Biochemist: The target is the endoribonuclease YoeB from Actinomycetes: MSLRIVFTPHAWQEYDTWLRHDTKMARRISKLIIDVQRDPHGTGLGKPELLKGPLAGWSSRRINDEHRLIYRVRGDNLEIAACHGHYEDK

The starting minibinder is: SEDDEEIAFDFIELVAMLRELKKTMEGDKEEFVDAAFEVFKEQVEEMNGGKKLSKRFESMLRNFIKVMLAAMEDGDDADFDAAAEEEEQ

The two are predicted to dock like this:
Amino acid sequence: MSLRIVFTPHAWQEYDTWLRHDTKMARRISKLIIDVQRDPHGTGLGKPELLKGPLAGWSSRRINDEHRLIYRVRGDNLEIAACHGHYEDK
Amino acid sequence: SEDDEEIAFDFIELVAMLRELKKTMEGDKEEFVDAAFEVFKEQVEEMNGGKKLSKRFESMLRNFIKVMLAAMEDGDDADFDAAAEEEEQ
């Protein structure tokens, strides 16, 4: 059964902003989301990592040096929590 | 809960639909985007139990179509089957 993509309100505003203002970034983010949708636990694009601390249970993939895709699988849903900004855990 | 926050959609399915529609594209790009939007809107509404999309979501969906179409026309990174590229990173 294929996962259904659901953006949090925050993430969907970020994605819409990318679509409007930076089509190359929007394309890149969309390819990452498709890759996660196909294989959410795989070794896909953006070096997937499990997050710790307050974001335990969420995963991260690198969009570029500045930005990360934050997501998790809940039932049949692929929840996207962020696609702008960088969470440092160092 | 907010209407837009509950909208689910399937990027793989939408991109596959866009590829199929593109095979029959005979008009200019603007006409194609309009036609593709109507098909995508129906699919997304059906996936969500017939729930009508907000104007804001419709605008996002049009922009999604434009960006994906441009990616397909550009060639190299336009293919949304990224599985093969993963192993090169």
């Amino acid at each position: 059964m294929s996962l259904r993509i659901v953006f949090t309100p925050h993430a969907w505003q970020e994605y819409d902003t990318w679509l409007r203002h930076d089509t190359k970034m929007a394309r890149r983010i969309s390819k990452l989301i498709i890759d996660v949708q196909r294989d959410p636990h795989g070794t896909g694009l953006g070096k997937p990592e499990l997050l710790k601390g307050p974001l335990a249970g969420w995963s991260s993939r690198r969009i570029n040096d500045e930005h990360r895709l934050i997501y998790r699988v809940r039932g049949d849903n692929l929840e996207i929590a962020a696609c702008h900004g960088h969470y440092e855990d160092k | 809960s907010e209407d837009d926050e509950e909208i689910a959609f399937d990027f793989i399915e939408l991109v596959a639909m866009l590829r199929e529609l593109k095979k029959t594209m005979e008009g200019d790009k603007e006409e194609f985007v309009d036609a593709a939007f109507e098909v995508f809107k129906e699919q997304v509404e059906e996936m969500n139990g017939g729930k009508k999309l907000s104007k804001r979501f419709e605008s996002m969906l049009r922009n999604f179509i434009k960006v994906m179409l441009a990616a397909m026309e550009d060639g190299d990174d336009a293919d949304f089957d990224a599985a093969a590229e993963e192993e090169e990173q």

Where do they meet?

Structural biologist: A short binder strand pairs with the target strand spanning Arg4 to Phe7, while binder helices cover the target's helical face from Trp12 to Arg38. All structures, and all verdicts on binding, are computed rather than measured.

Biochemist: How does glutamine in place of the binder's Met60 alter recognition?

Structural biologist: Predicted recognition worsens sharply. Methionine, in the third helix, rests against the target's Trp12, Asp16 and Leu19. Glutamine hydrogen-bonds to Trp12 but loses Leu19, suggesting that nonpolar contact matters more.

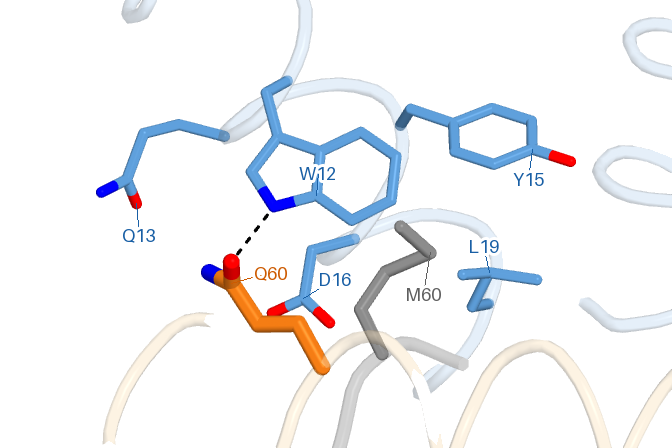
Glutamine in place of Met60 near target Trp12, Asp16 and Leu19, with the old side chain gray, the new orange and the target blue. Throughout, dashed lines are the polar contacts of just the one model drawn; the text follows the consensus of the predictions, so the two can differ.

Biochemist: Would arginine in place of Met60, glycine in place of Ala71 and glutamate in place of Asp77 tighten or loosen the grip?

Structural biologist: Loosen it greatly, as modelled. Arginine forms a salt bridge with target Asp16 but abandons Leu19, glycine only grazes target Arg27, and position 77 stays uninvolved. No single replacement can be blamed.

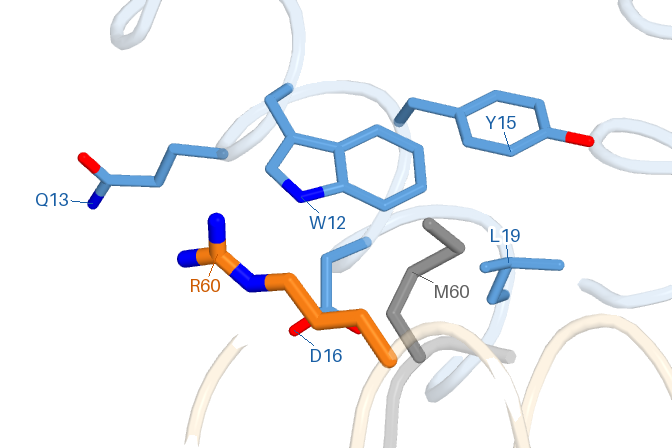
Arginine in place of Met60 near target Trp12, Asp16 and Leu19.

Biochemist: True or false: with arginine in place of Ser59, asparagine in place of Glu85 and leucine in place of Glu86, binding is weaker than the running best's.

Structural biologist: False; predicted binding is roughly equal. None of these positions had a steady target contact. Arginine now pairs with target Asp16 but approaches the positive Arg20, effects that may cancel.

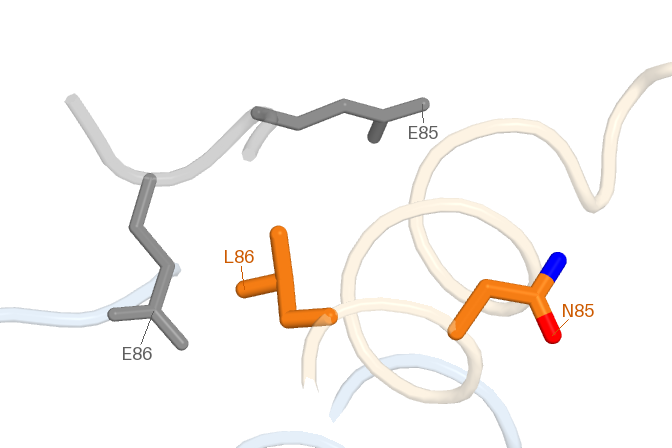
Asparagine in place of Glu85 and leucine in place of Glu86, overlaid, with no target residue close enough to draw.

Biochemist: Tell me what glycine in place of Ile7, tyrosine in place of Phe9 and glutamate in place of Asp77 do to affinity.

Structural biologist: They lower predicted affinity steeply, leaving no reliable pose. Positions 7 and 9 belong to the pairing strand, which flexible glycine might destabilise, but the cause is unresolved.

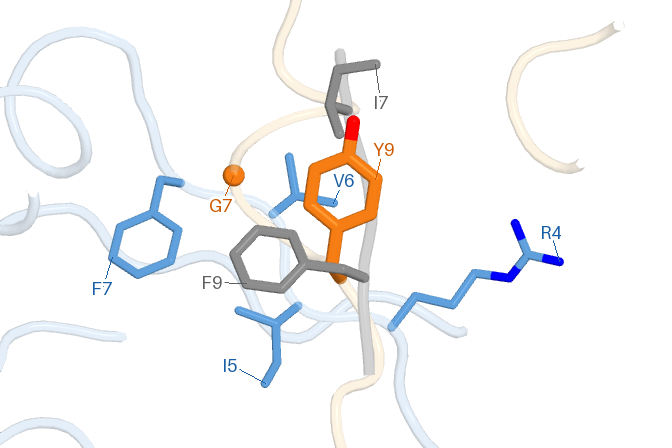
Glycine in place of Ile7 and tyrosine in place of Phe9, laid onto the earlier pose beside target Arg4 to Phe7.

Biochemist: With leucine in place of Arg56, histidine in place of Val67 and alanine in place of Phe80, is binding tightened or loosened?

Structural biologist: Much loosened, by the look of the prediction, which finds no convincing arrangement. The originals touch target Trp12, Leu19 and Ile34 respectively, so several patches may suffer together.

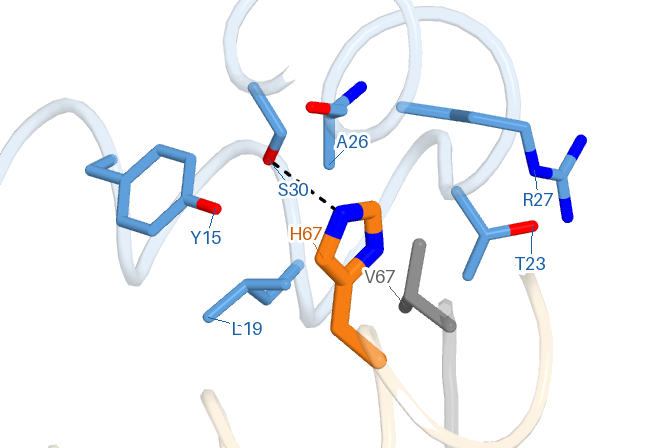
Histidine in place of Val67 near target Leu19, Thr23, Ala26 and Arg27.

Biochemist: Describe the change in predicted affinity from tryptophan in place of Phe80.

Structural biologist: It holds steady. Phenylalanine, in the fourth helix, touches target Lys31 and Ile34, with a backbone hydrogen bond to Arg38. Tryptophan keeps only Lys31, apparently at little cost. The starting design remains the running best.

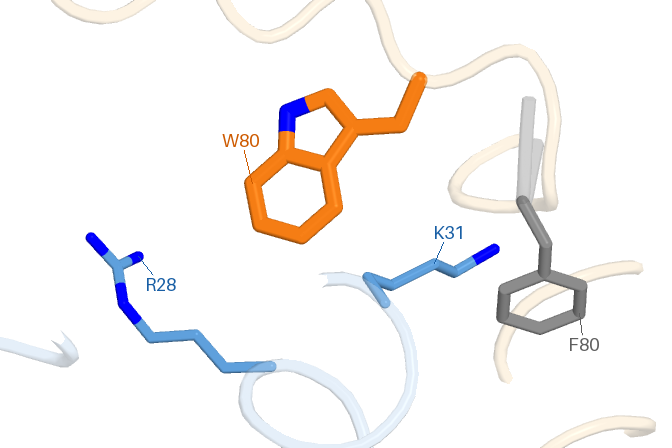
Tryptophan in place of Phe80, overlaid near target Arg28 and Lys31.

Biochemist: How do leucine in place of Phe11, tyrosine in place of Met47 and tyrosine in place of Phe64 alter recognition?

Structural biologist: Predicted recognition worsens greatly. Phe11 nestles between the target's strand and helices, and the smaller leucine loses Phe7, Tyr15 and Ser30 there. The tyrosines add contact with target Arg4 and a hydrogen bond to Ser30. An underfilled pocket is plausible, though untested alone.

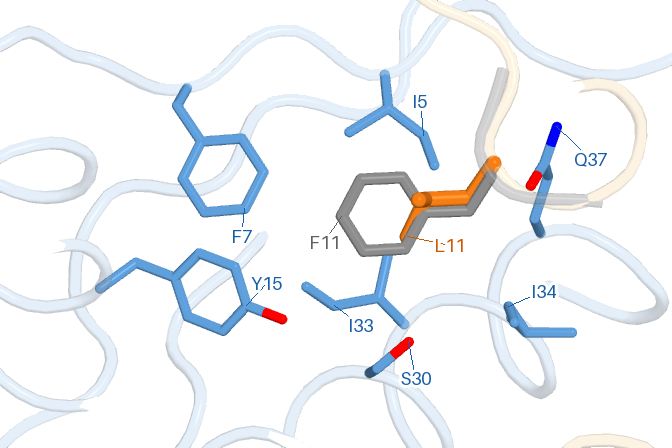
Leucine in place of Phe11 among target Ile5, Phe7, Tyr15, Ile33 and Ile34.

Biochemist: Would methionine in place of Phe9, glutamate in place of Asp76 and alanine in place of Glu87 tighten or loosen the grip?

Structural biologist: Tighten it, the prediction says. Methionine preserves the backbone bond to target Ile5 and the contact with Phe7. The longer glutamate reaches target Arg27 for a new salt bridge, while alanine hardly meets the target. The bridge may help, but credit is shared. All three carry forward as the running best.

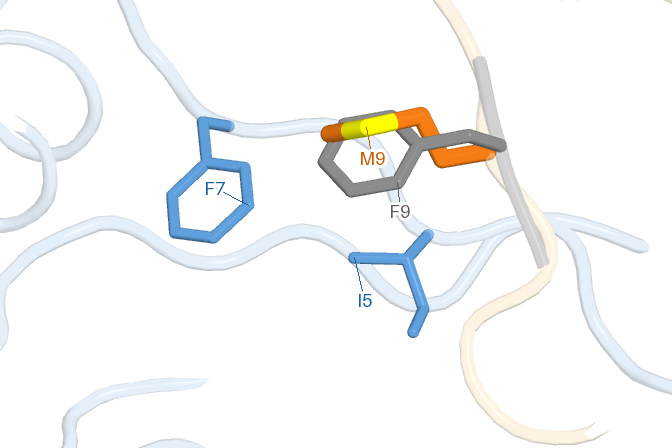
Methionine in place of Phe9 beside target Ile5 and Phe7.

Biochemist: True or false: leucine in place of Ile7, arginine in place of Met60 and alanine in place of Glu86 weaken binding.

Structural biologist: True, predicted binding is far weaker. Of the originals, only Met60 makes substantial target contact, but without a trustworthy pose the contacts cannot explain this round.

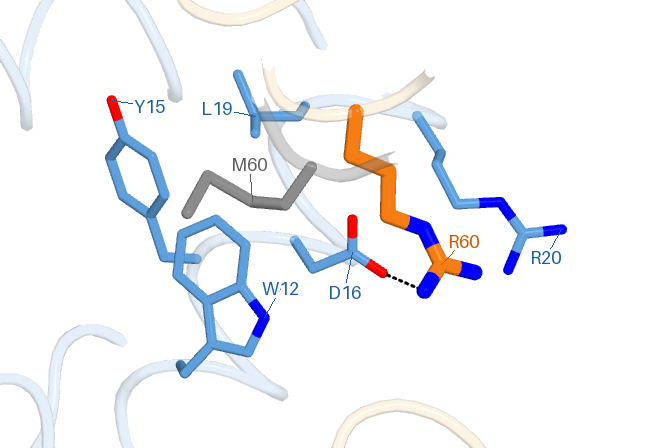
Arginine in place of Met60 near target Trp12, Tyr15, Asp16, Leu19 and Arg20.

Biochemist: Tell me what arginine in place of Met60 does alone.

Structural biologist: It lowers predicted affinity drastically. It bridges to target Asp16 but gives up Tyr15 and Leu19. Like glutamine, it seems too polar for this patch.

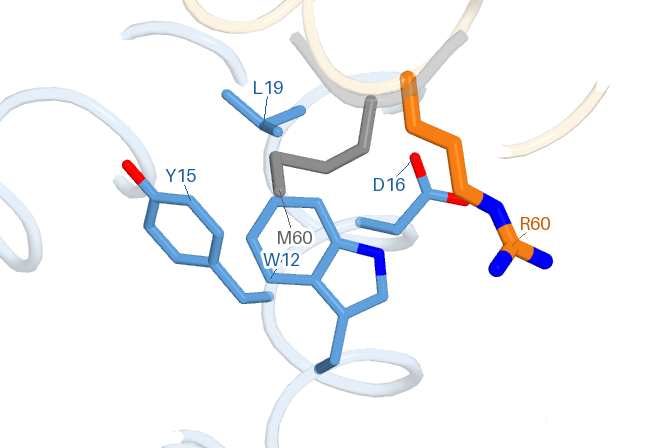
Arginine in place of Met60 beside target Trp12, Tyr15, Asp16 and Leu19.

Biochemist: With tryptophan in place of Phe80 on this running best, is binding tightened or loosened?

Structural biologist: Seemingly neither, as modelled. This time tryptophan adds target Ile34 and Arg38 to phenylalanine's Lys31 contact. Those contacts come and go without shifting the outcome, so either ring appears acceptable. Phenylalanine stays.

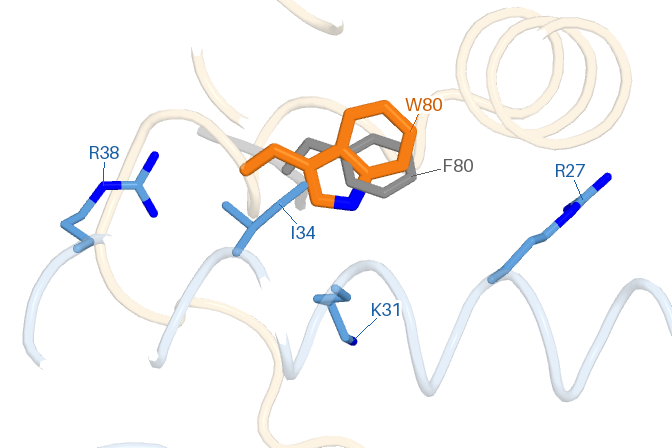
Tryptophan in place of Phe80 near target Lys31, Ile34 and Arg38.

Biochemist: Describe the change in predicted affinity from valine in place of Ala8.

Structural biologist: It rises. Both residues lie against target Arg4, but branched valine favours strand geometry and may steady the pairing. Binder Ile7 gains a backbone hydrogen bond to target Phe7, and binder Asp3 engages Trp12 and Gln13, though Met60 loses target Trp12. Valine joins the running best.

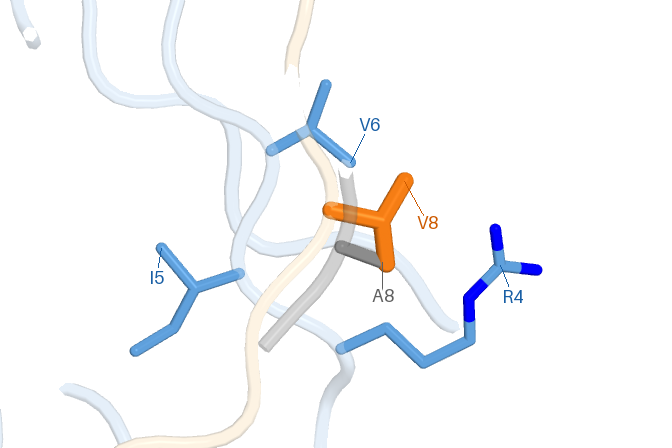
Valine in place of Ala8 beside target Arg4, Ile5 and Val6.

Biochemist: How do arginine in place of Met60, glycine in place of Ala71 and tryptophan in place of Phe80 alter recognition?

Structural biologist: Predicted recognition worsens markedly. On the target, arginine loses Tyr15 and Leu19, glycine withdraws from Arg27, and tryptophan holds only Lys31. Given its earlier solo result, arginine could suffice to explain this.

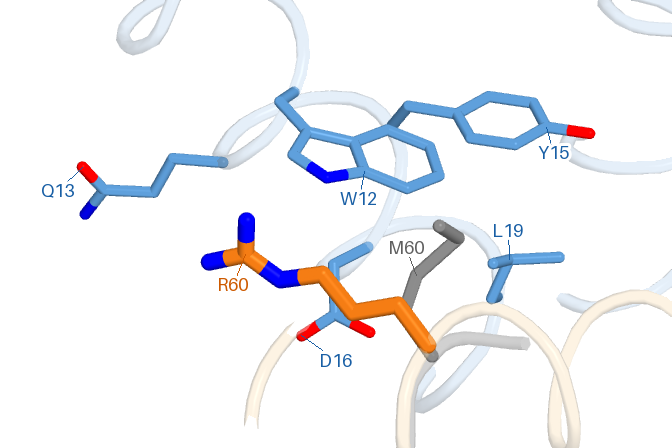
Arginine in place of Met60 near target Trp12, Tyr15, Asp16 and Leu19.

Biochemist: Would aspartate in place of Val67 tighten or loosen the grip?

Structural biologist: Loosen it severely, in the prediction. Valine, in the third helix, touches target Leu19 and Thr23. The pose shifts, with aspartate bridging to target Arg20 but nearing the negative Asp16. Charge probably suits this spot poorly.

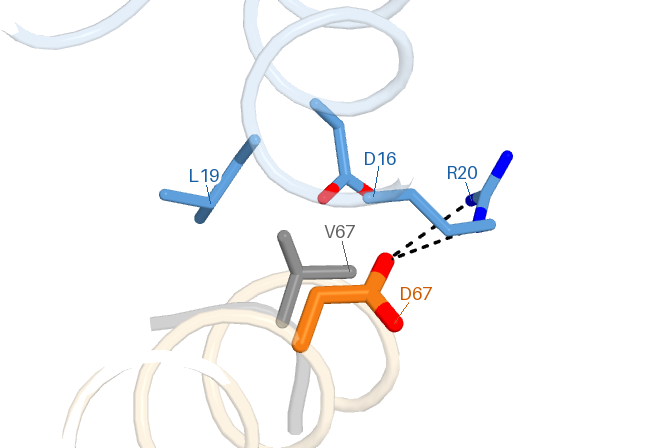
Aspartate in place of Val67, overlaid near target Asp16, Leu19 and Arg20.

Biochemist: True or false: proline in place of Glu6, methionine in place of Phe11 and arginine in place of Met60 weaken binding.

Structural biologist: True, predicted binding falls a long way. Proline keeps target Val6, but methionine loses target Phe7, Tyr15 and the backbone bond to Gln37. Arginine again leaves Leu19, so methionine's share is uncertain.

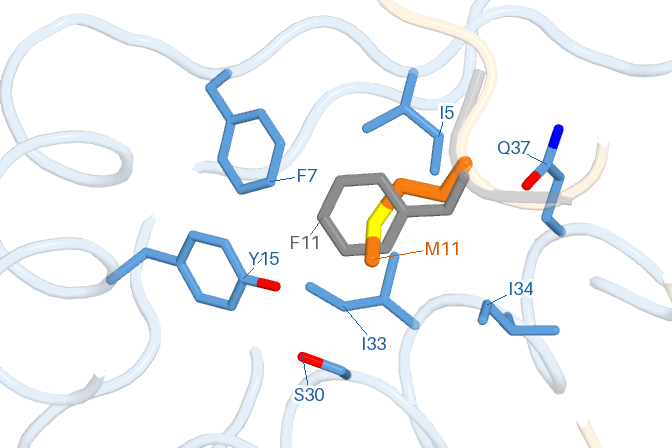
Methionine in place of Phe11 among target Ile5, Phe7, Tyr15, Ile34 and Gln37.

Biochemist: Tell me what arginine in place of Met60 does alone, now that Val8 is present.

Structural biologist: It lowers predicted affinity heavily. Again the bridge to target Asp16 apparently cannot repay the loss of Tyr15 and Leu19.

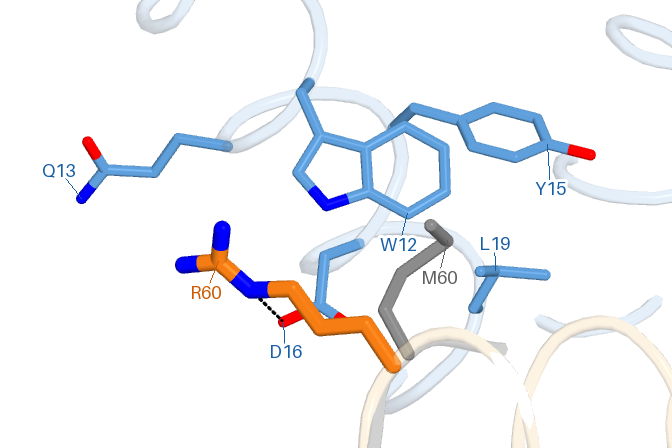
Arginine in place of Met60 beside target Trp12, Gln13, Tyr15, Asp16 and Leu19.

Biochemist: With valine in place of Asp10, is binding tightened or loosened?

Structural biologist: Greatly loosened, by the look of the model. Aspartate, in the loop after the binder's strand, hydrogen-bonds to target Ser2 and Gln37. Valine's side chain cannot, and it meets target Arg4 and Val6 in a different pose. Those bonds likely anchor the binder.

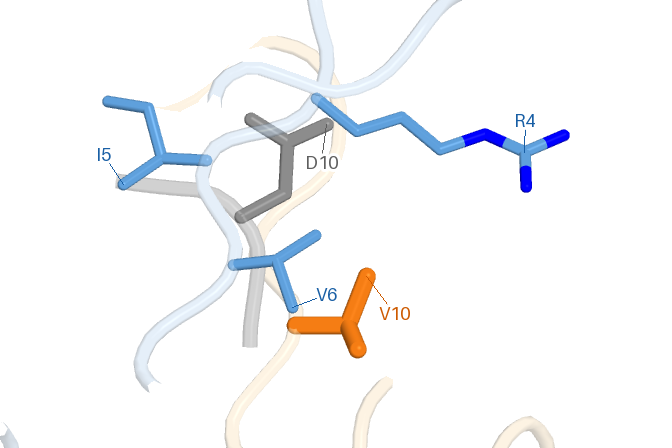
Valine in place of Asp10, overlaid near target Arg4, Ile5 and Val6.

Biochemist: Describe the change in predicted affinity from leucine in place of Ala83.

Structural biologist: It holds steady. Neither residue, in the fifth helix, makes lasting target contact, so alanine stays.

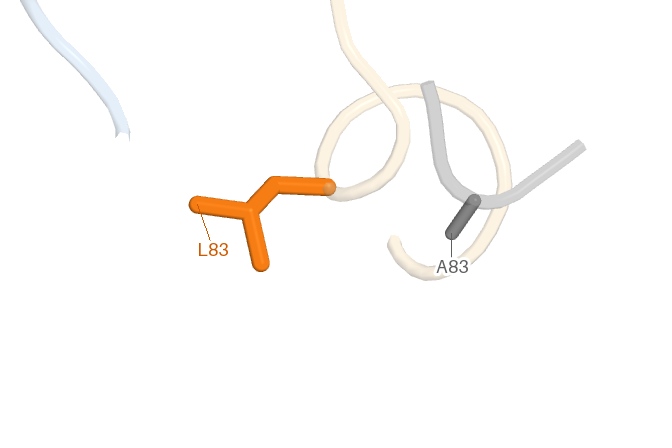
Leucine in place of Ala83, overlaid, with no target residue close enough to draw.

Biochemist: Which design is best overall?

Structural biologist: The one carrying Val8, Met9, Glu76 and Ala87, with a confidently modelled interface and far better predicted binding than the start: SEDDEEIVMDFIELVAMLRELKKTMEGDKEEFVDAAFEVFKEQVEEMNGGKKLSKRFESMLRNFIKVMLAAMEDGEDADFDAAAEEAEQ

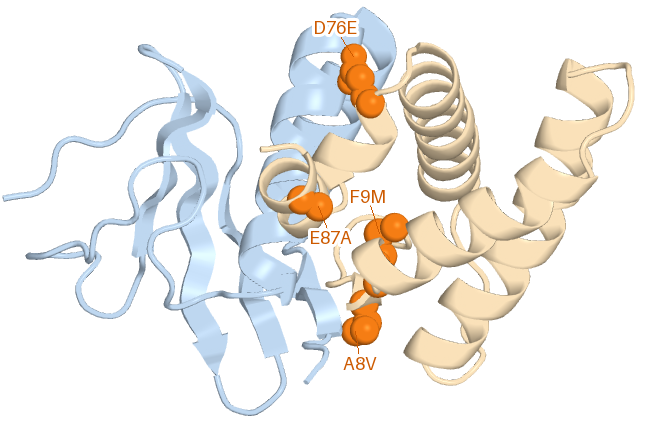
The final complex, with the target pale blue, the binder pale orange and the changed side chains as orange spheres.

Biochemist: What does this target want from a binder?

Structural biologist: The predictions favour a strand paired with target Ile5 and Phe7, with valine at binder position 8, followed by hydrogen-bonding Asp10. They favour nonpolar Met60 and Val67 against target Leu19, and an aromatic ring at binder position 80. Less certainly, since these change only alongside other replacements, they favour Phe11 in the hydrophobic pocket and Glu76 facing target Arg27 and Lys31. Avoid removing Asp10's polar group, or trading nonpolar contact at positions 60 and 67 for polar or charged side chains, even when a salt bridge forms.